Designing an antibody against a copper-binding protein

A cysteine sits at the tip of a surface loop, just before a short run of glycine and more cysteines begins a helix. It marks the site used here on COP-associated protein, a copper ion-binding protein from Actinomycetota.

The target sequence: MSTTTATVTGMTCGCCVNKVRDKVGALPGVTDVAVDLDSGTVTVDGAPVERQALADAVAAAGFALAD

The starting antibody Fv: VH: EVQLVESGGGLVQPGGSLRLSCAASGFTLSDYRMHWVRQAPGKGLEWVASIRVRLGVISYADSVKGRFTISADTSKNTAYLQMNSLRAEDTAVYYCARQDRGLSSRTGRPTVFFAYWGQGTLVTVSS VL: DIQMTQSPSSLSASVGDRVTITCRASQSVEDWLAWYQQKPGKAPKLLIYSADSLQSGVPSRFSGSRSGTDFTLTISSLQPEDFATYYCQQSFYDPYTFGQGTKVEIK

Modelled complex:
């Protein structure tokens, strides 16, 4: 069980939050995803997630990871 | 404590320009998403633009795209709305607002809303 | 854009009356809905956030509820200071949109 935290850019609304949560939540081994619109923070619990896989999921939602 | 003060409104001819300011105090402006909301005389509220400085996120209403530019100067803790090519329908009181978050009782997840507003500044566009 | 349709557009009521204002979203905005009160010449003031949560400092006679895409603001016992225009606002979709407003007049 691990926790990964990352920052997402481009989110403006609740719809954006849901898209990110859904795409990141579909990654293998993920058990929970928390998305905070104001901070842009995505918190991922479960099996360790490679950064590229996280970046791809966020891109599939229409947004980008911040560096 | 938290305070927002708009300035820069006035009378301007169609096609003219104005720059509005929203001076923030009691918080660091770059930590929040800031909004401009306008209200034409006797009418309802209309969202205009937003900026989330630290995340680099800007959004505009279709009615103002290409004419208005939102920006911020973090050293002055101030947001701006540059209004160009003004039209009569831009006549309104312009408010700035800070976006805040609060938890939904149903889901336990955050939603956003405008907890703090400035007093507004009047922009009149008439020939 | 998401349309927020308020009803009624205006109403008159007596002090002590129970007042109900509704706001219908053109599609689901989940619970990303806020209610504001605006008095003439003043900025809007937040009353309710997340559909049913009371903002700090707002009297308990104000309450909010949601049923699907229908949202309700209730004032359980209208007071003279409640004369104002009330707006709902959604933040689930960009652009954020407001209802057209409901003016409450005291008889």
């Amino acid at each position: 069980m691990s926790t990964t935290t990352a920052t997402v850019t481009g989110m403006t609304c609740g719809c954006c939050v849901n898209k990110v949560r859904d795409k990141v939540g579909a990654l293998p081994g993920v058990t929970d995803v928390a998305v905070d619109l104001d901070s842009g923070t995505v918190t991922v619990d479960g099996a360790p997630v490679e950064r590229q896989a996280l970046a791809d999921a966020v891109a599939a939602a229409g947004f980008a990871l911040a560096d | 404590e938290v305070q927002l003060v708009e300035s820069g409104g006035g009378l301007v001819q169609p096609g003219g320009s104005l720059r509005l300011s929203c001076a923030a105090s009691g918080f660091t402006l770059s930590d929040y998403r800031m909004h401009w909301v306008r209200q034409a005389p006797g009418k309802g509220l209309e969202w205009v633009a937003s900026i989330r400085v630290r995340l680099g996120v800007i959004s505009y209403a279709d009615s103002v795209k290409g004419r208005f530019t939102i920006s911020a100067d973090t050293s002055k803790n101030t947001a701006y709305l540059q209004m160009n090519s003004l039209r009569a329908e831009d006549t309104a009181v312009y408010y700035c607002a800070r976006q805040d978050r609060g938890l939904s009782s149903r889901t336990g997840r955050p939603t956003v809303f405008f907890a703090y507003w400035g007093q507004g500044t009047l922009v009149t566009v008439s020939s | 854009d998401i349309q927020m349709t308020q009803s009624p557009s205006s109403l008159s009521a007596s002090v002590g009356d129970r007042v109900t204002i509704t706001c219908r979203a053109s599609q689901s905005v989940e619970d990303w809905l806020a209610w504001y009160q605006q008095k003439p010449g003043k900025a809007p003031k937040l009353l309710i956030y997340s559909a049913d949560s009371l903002q700090s400092g707002v009297p308990s006679r104000f309450s909010g509820s949601r049923s699907g895409t229908d949202f309700t603001l209730t004032i359980s016992s209208l007071q003279p200071e409640d004369f104002a225009t009330y707006y709902c606002q959604q933040s689930f979709y960009d652009p954020y949109t407001f209802g057209q407003g409901t003016k409450v007049e005291i008889k």

Nothing was tested at the bench, so all structures and effects on binding are computed predictions. Each candidate was compared with the parent sequence, meaning the best design up to that point. Numbering runs sequentially along each chain, and antibody residues are labelled heavy-chain or light-chain.

1. Light-chain Tyr93→Leu with Asp94→His ranked far lower than the parent sequence. The tyrosine had rested against target Cys15, and the aspartate had hydrogen-bonded to target Thr12. The candidate could not be placed reliably on the target, so the loss may have come from either swap or both.

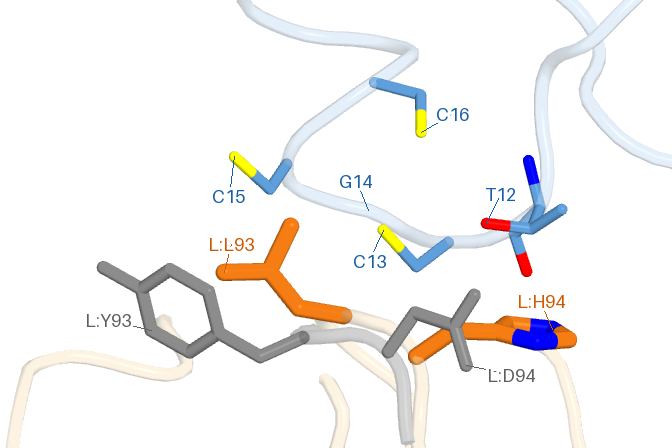
Light-chain Tyr93→Leu and Asp94→His are laid onto the parent pose near target Thr12 to Cys16, with old side chains gray, new ones orange and target residues blue. These views use one predicted model apiece and draw its polar contacts as dashes; the text follows the consensus of the predictions, so the two can differ.

2. Predicted affinity decreased with light-chain Phe92→Gln. The phenylalanine had covered target Gly14, Cys15 and Asn18, while its backbone hydrogen-bonded to those of the first two. Glutamine gave no dependable pose. It has the same backbone groups, which suggests that the ring itself mattered.

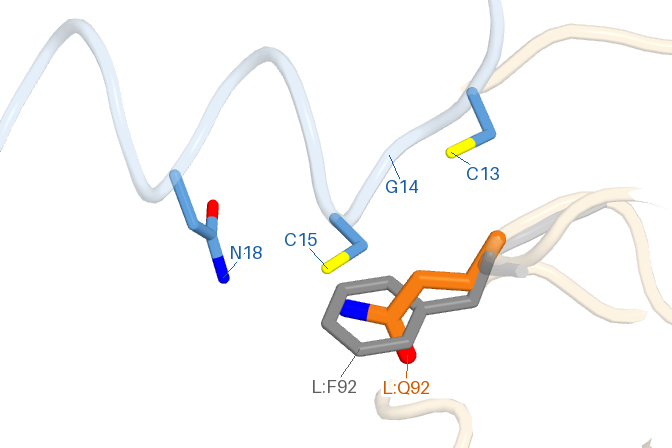
Light-chain Phe92→Gln is overlaid on the parent pose beside target Gly14, Cys15 and Asn18.

3. Heavy-chain Val112→Asn and light-chain Asp94→Val were together predicted to be harmful. The first put a polar group where valine had touched target Leu37, and the second removed the hydrogen-bond partner of target Thr12. Either mismatch could account for the result, though the new pose was too uncertain to tell.

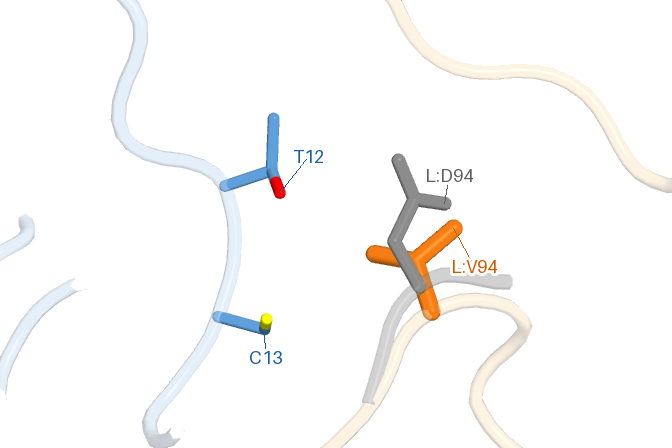
Light-chain Asp94→Val is shown with target Thr12 and Cys13.

4. Light-chain Phe92→Trp plus Tyr93→Phe was predicted to be harmless, ranking about level with the parent sequence, which stayed in place. Tryptophan kept the backbone bonds and packing of the old ring, and phenylalanine still met target Cys15, so the tyrosine hydroxyl seemed dispensable. Elsewhere, heavy-chain Arg101 stopped packing against target Asp36, and light-chain Glu30 lost its hydrogen bond to target Asn18.

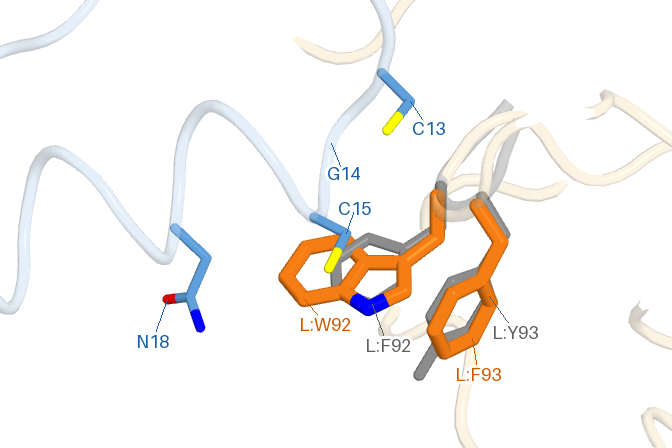
Light-chain Phe92→Trp and Tyr93→Phe appear with target Cys13, Gly14, Cys15 and Asn18.

5. Combining heavy-chain Val57→Leu with light-chain Tyr96→Leu sharply decreased predicted affinity. The valine had lain against target Gly10. The tyrosine had touched target Cys13 and hydrogen-bonded to the backbone of target Thr12, a bond no leucine side chain can make. That loss is a plausible cause, but with two swaps and no trustworthy pose it remains an inference.

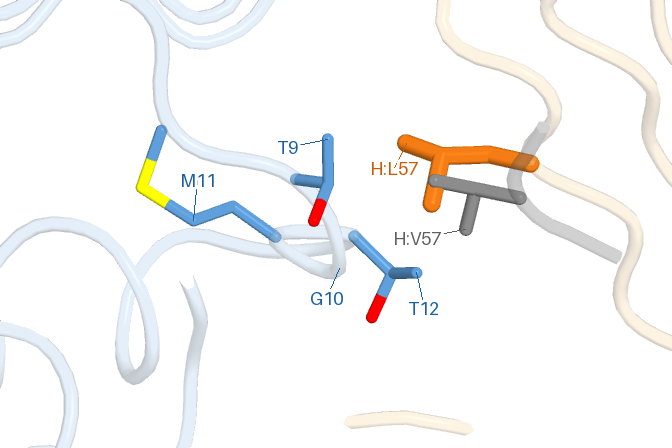
Heavy-chain Val57→Leu is shown beside target Thr9 to Thr12.

6. The candidate carrying light-chain Phe92→Ala and Asp94→Leu ranked much lower. Alanine is too small to cover target Gly14, Cys15 and Asn18 as the ring had, and leucine has no polar group to offer target Thr12. No convincing arrangement of the complex emerged.

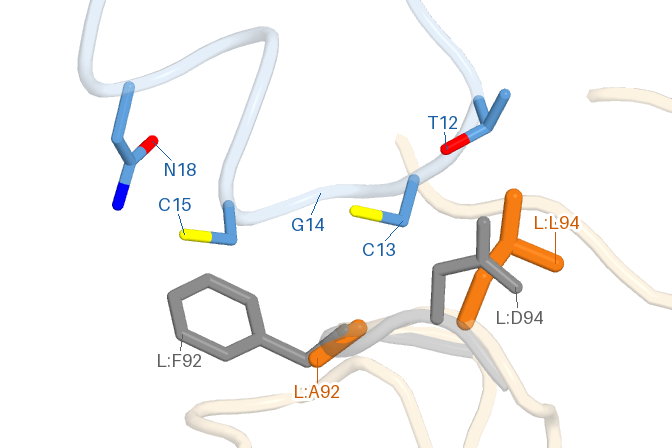
Light-chain Phe92→Ala and Asp94→Leu are laid onto the parent pose near target Thr12 to Cys15 and Asn18.

7. On its own, light-chain Ser91→Pro was predicted to be very harmful. The serine had made a backbone-to-backbone hydrogen bond with target Gly14. Proline restricts backbone angles and lacks an amide hydrogen, so it may have distorted this stretch of CDR-L3, although the modelled pose was too unsure to show it.

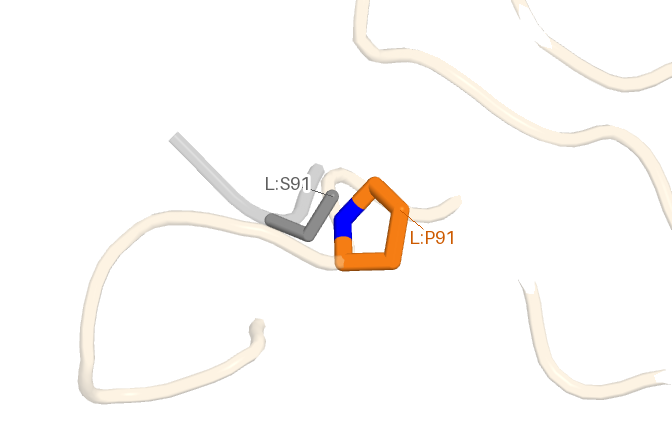
Light-chain Ser91→Pro is overlaid on the parent pose, with no target residue close enough to draw.

8. With light-chain Tyr93→Ala and Asp94→Glu, predicted affinity decreased. Alanine removed the ring that had met target Cys15. Glutamate kept the negative charge but carried it one carbon farther out, perhaps too far for target Thr12. The placement was unreliable, and neither swap could be singled out.

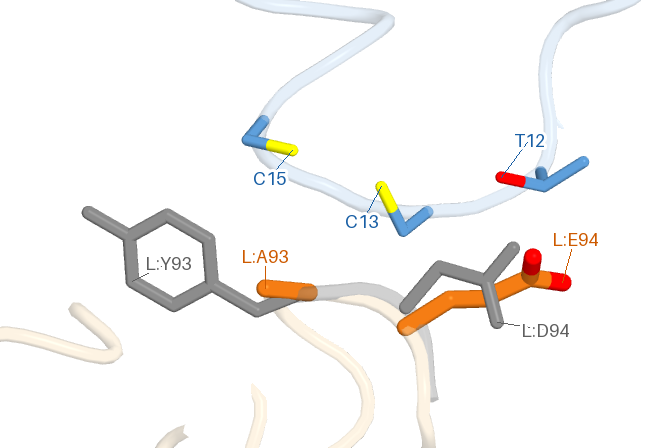
Light-chain Tyr93→Ala and Asp94→Glu appear with target Thr12, Cys13 and Cys15.

9. Heavy-chain Gly56→Asp with Arg101→Lys ranked higher and became the parent sequence. Lysine, also long and positively charged, preserved the arginine's packing and salt bridge with target Asp36. Heavy-chain position 56 had no consistent target contact before or after, so the contacts did not explain the gain.

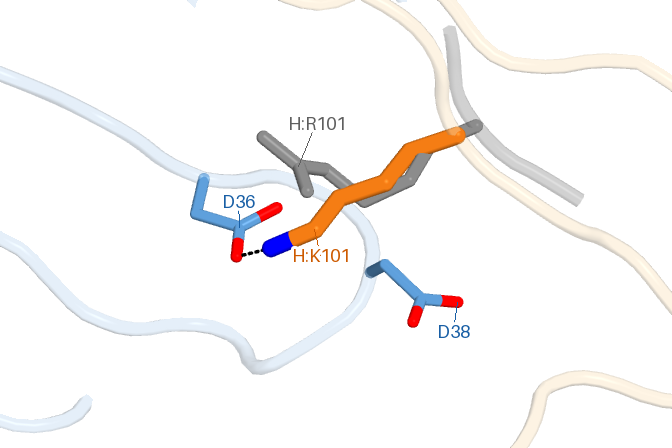
Heavy-chain Arg101→Lys is shown with target Asp36 and Asp38.

10. Heavy-chain Arg109→Lys paired with light-chain Ser91→Ile brought a large decrease in predicted affinity, and the pose became uncertain. The arginine had pressed against target Arg21, and lysine retained that like charge. Isoleucine added branched bulk where serine's backbone had bonded to target Gly14, possibly crowding the antibody loop.

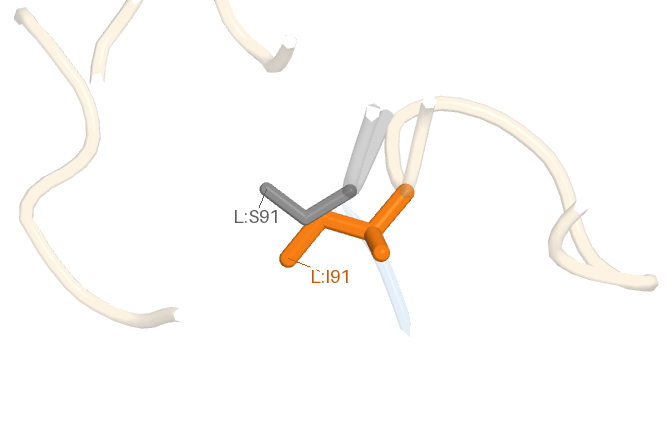
Light-chain Ser91→Ile is shown with no target residue near enough to draw.

11. Light-chain Phe92→Leu and Tyr93→Leu ranked far below the parent sequence, with no settled pose. Both rings around target Cys15 had been replaced by branched aliphatic groups. Set beside candidate 4, this suggested that the pair needed flat aromatic surface as well as hydrophobicity.

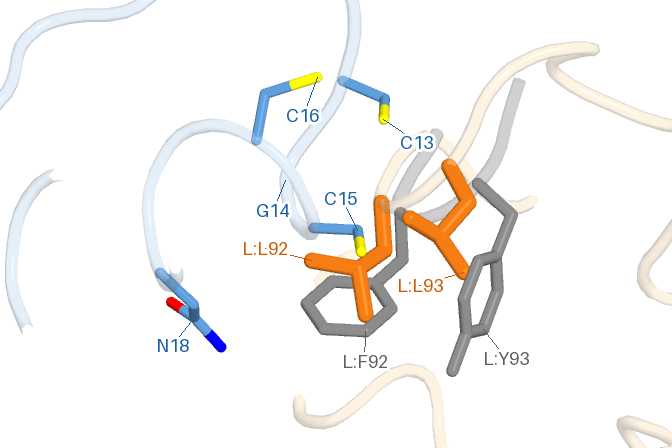
Light-chain Phe92→Leu and Tyr93→Leu are laid onto the parent pose near target Cys13 to Cys16 and Asn18.

12. Light-chain Phe92→Thr with Tyr93→Glu was predicted to be strongly harmful. A small polar residue and a charged one replaced the rings that had covered target Gly14, Cys15 and Asn18. Both probably suited that patch poorly, though their own contacts could not be established.

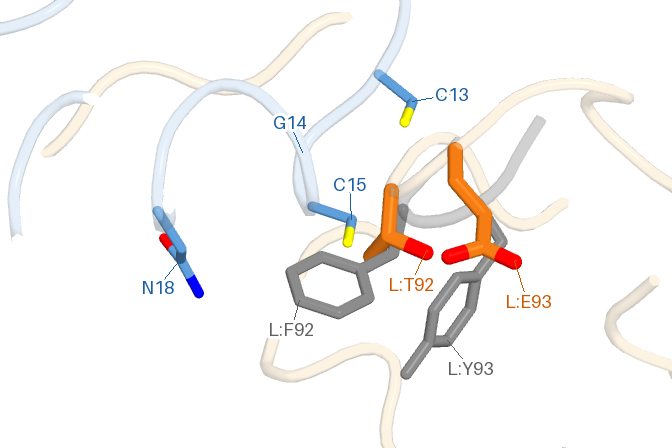
Light-chain Phe92→Thr and Tyr93→Glu are overlaid on the parent pose beside target Cys13 to Cys15 and Asn18.

13. Predicted affinity fell steeply for heavy-chain Arg109→Thr combined with light-chain Phe92→Leu. Threonine removed the positive charge beside target Arg21, but leucine took away the ring over target Gly14 and Cys15. Without a credible pose, any benefit of the first swap could not be separated from the likely cost of the second.

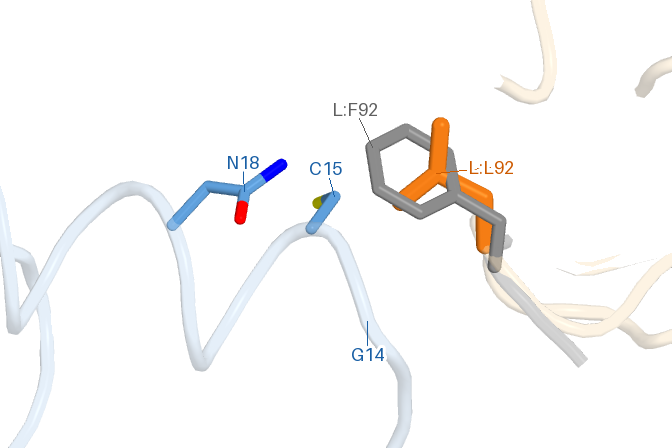
Light-chain Phe92→Leu appears with target Gly14, Cys15 and Asn18.

14. The single swap heavy-chain Asp100→Gly was predicted to be helpful and was carried into the parent sequence. Neither residue held a steady target contact, but others shifted. Heavy-chain Arg33 gained packing against target Leu37 and a hydrogen bond to its backbone, and heavy-chain Leu55 formed a backbone bond with target Gly10. Heavy-chain Lys101 let go of target Asp36, and heavy-chain Arg109 stopped packing against target Arg21. Glycine's flexibility may have let CDR-H3 settle differently.

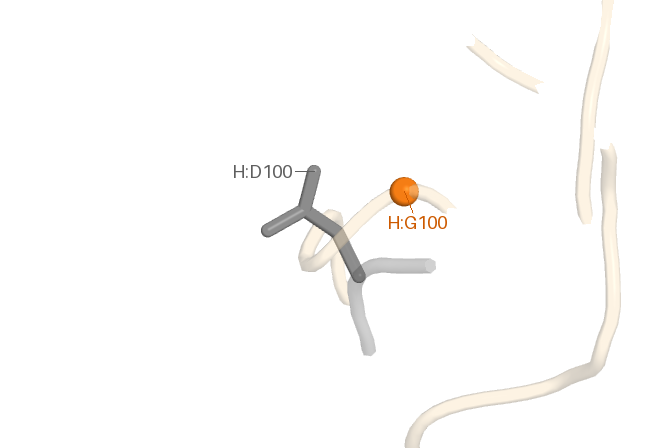
Heavy-chain Asp100→Gly is shown with no target residue within drawing range.

15. Heavy-chain Arg52→His with Arg109→Leu greatly increased predicted affinity, and both swaps were kept. Histidine only grazed target Asp38, whose backbone the arginine had hydrogen-bonded. Leucine ended the like-charge pairing with target Arg21 and packed against target Val35 and Asp36. Heavy-chain Pro110 also reached target Asp36, and light-chain Trp32 reached target Val17. In exchange, heavy-chain Asp56 lost a contact it had by then with target Thr9, and heavy-chain Lys101 lost packing and a salt bridge with target Asp38. Trading repulsion for packing is a plausible explanation, but neither swap was tried alone.

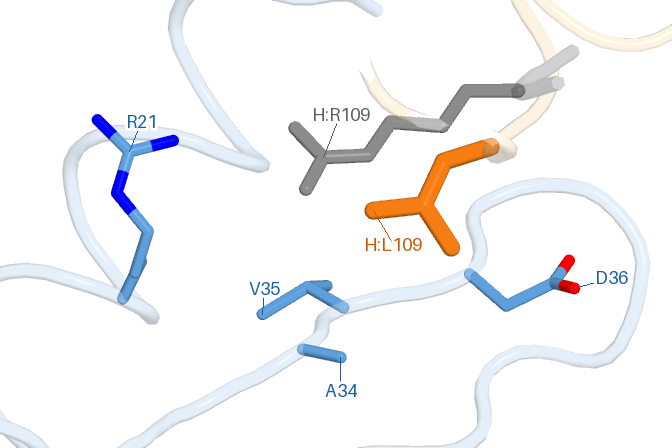
Heavy-chain Arg109→Leu is shown with target Arg21, Ala34, Val35 and Asp36.

Candidate 15 was the best design overall, ranking far above the start with a confidently modelled interface. It carried heavy-chain Arg52→His, Gly56→Asp, Asp100→Gly, Arg101→Lys and Arg109→Leu, and an unchanged light chain.

The final sequence: VH: EVQLVESGGGLVQPGGSLRLSCAASGFTLSDYRMHWVRQAPGKGLEWVASIHVRLDVISYADSVKGRFTISADTSKNTAYLQMNSLRAEDTAVYYCARQGKGLSSRTGLPTVFFAYWGQGTLVTVSS VL: DIQMTQSPSSLSASVGDRVTITCRASQSVEDWLAWYQQKPGKAPKLLIYSADSLQSGVPSRFSGSRSGTDFTLTISSLQPEDFATYYCQQSFYDPYTFGQGTKVEIK

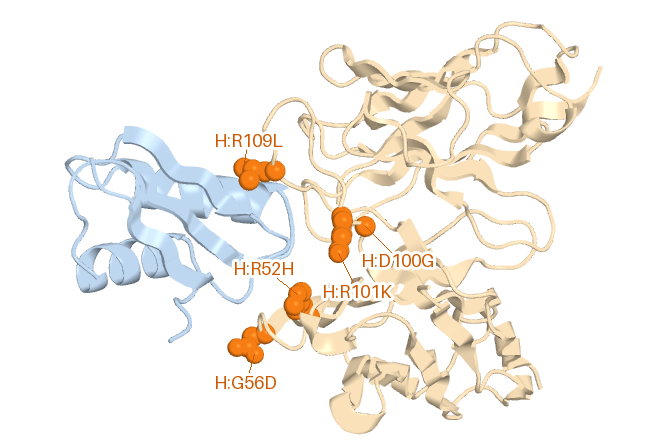
The final complex shows the target in pale blue, the antibody in pale orange and the changed side chains as orange spheres.

Around target Thr12 to Asn18, the predictions favor preserving CDR-L3. That means aromatic rings at light-chain 92 and 93, and the small light-chain Ser91 with its backbone bond to target Gly14. They also favor light-chain Asp94 and Tyr96 as hydrogen-bond partners for target Thr12, although those two were only changed alongside other swaps. Proline at light-chain 91 and loss of the neighbouring rings are best avoided.

Along target Val35 to Asp38, the predictions favor flexible glycine at heavy-chain 100 and, with His52 present, nonpolar leucine at heavy-chain 109 in place of a positive charge near target Arg21. Heavy-chain Arg33 and light-chain Trp32 hold target Leu37, heavy-chain Gln99 hydrogen-bonds to target Asp38, and heavy-chain Leu55 and Val57 meet target Gly10. The favored design relies on close packing and hydrogen bonds, with no salt bridge to either target aspartate.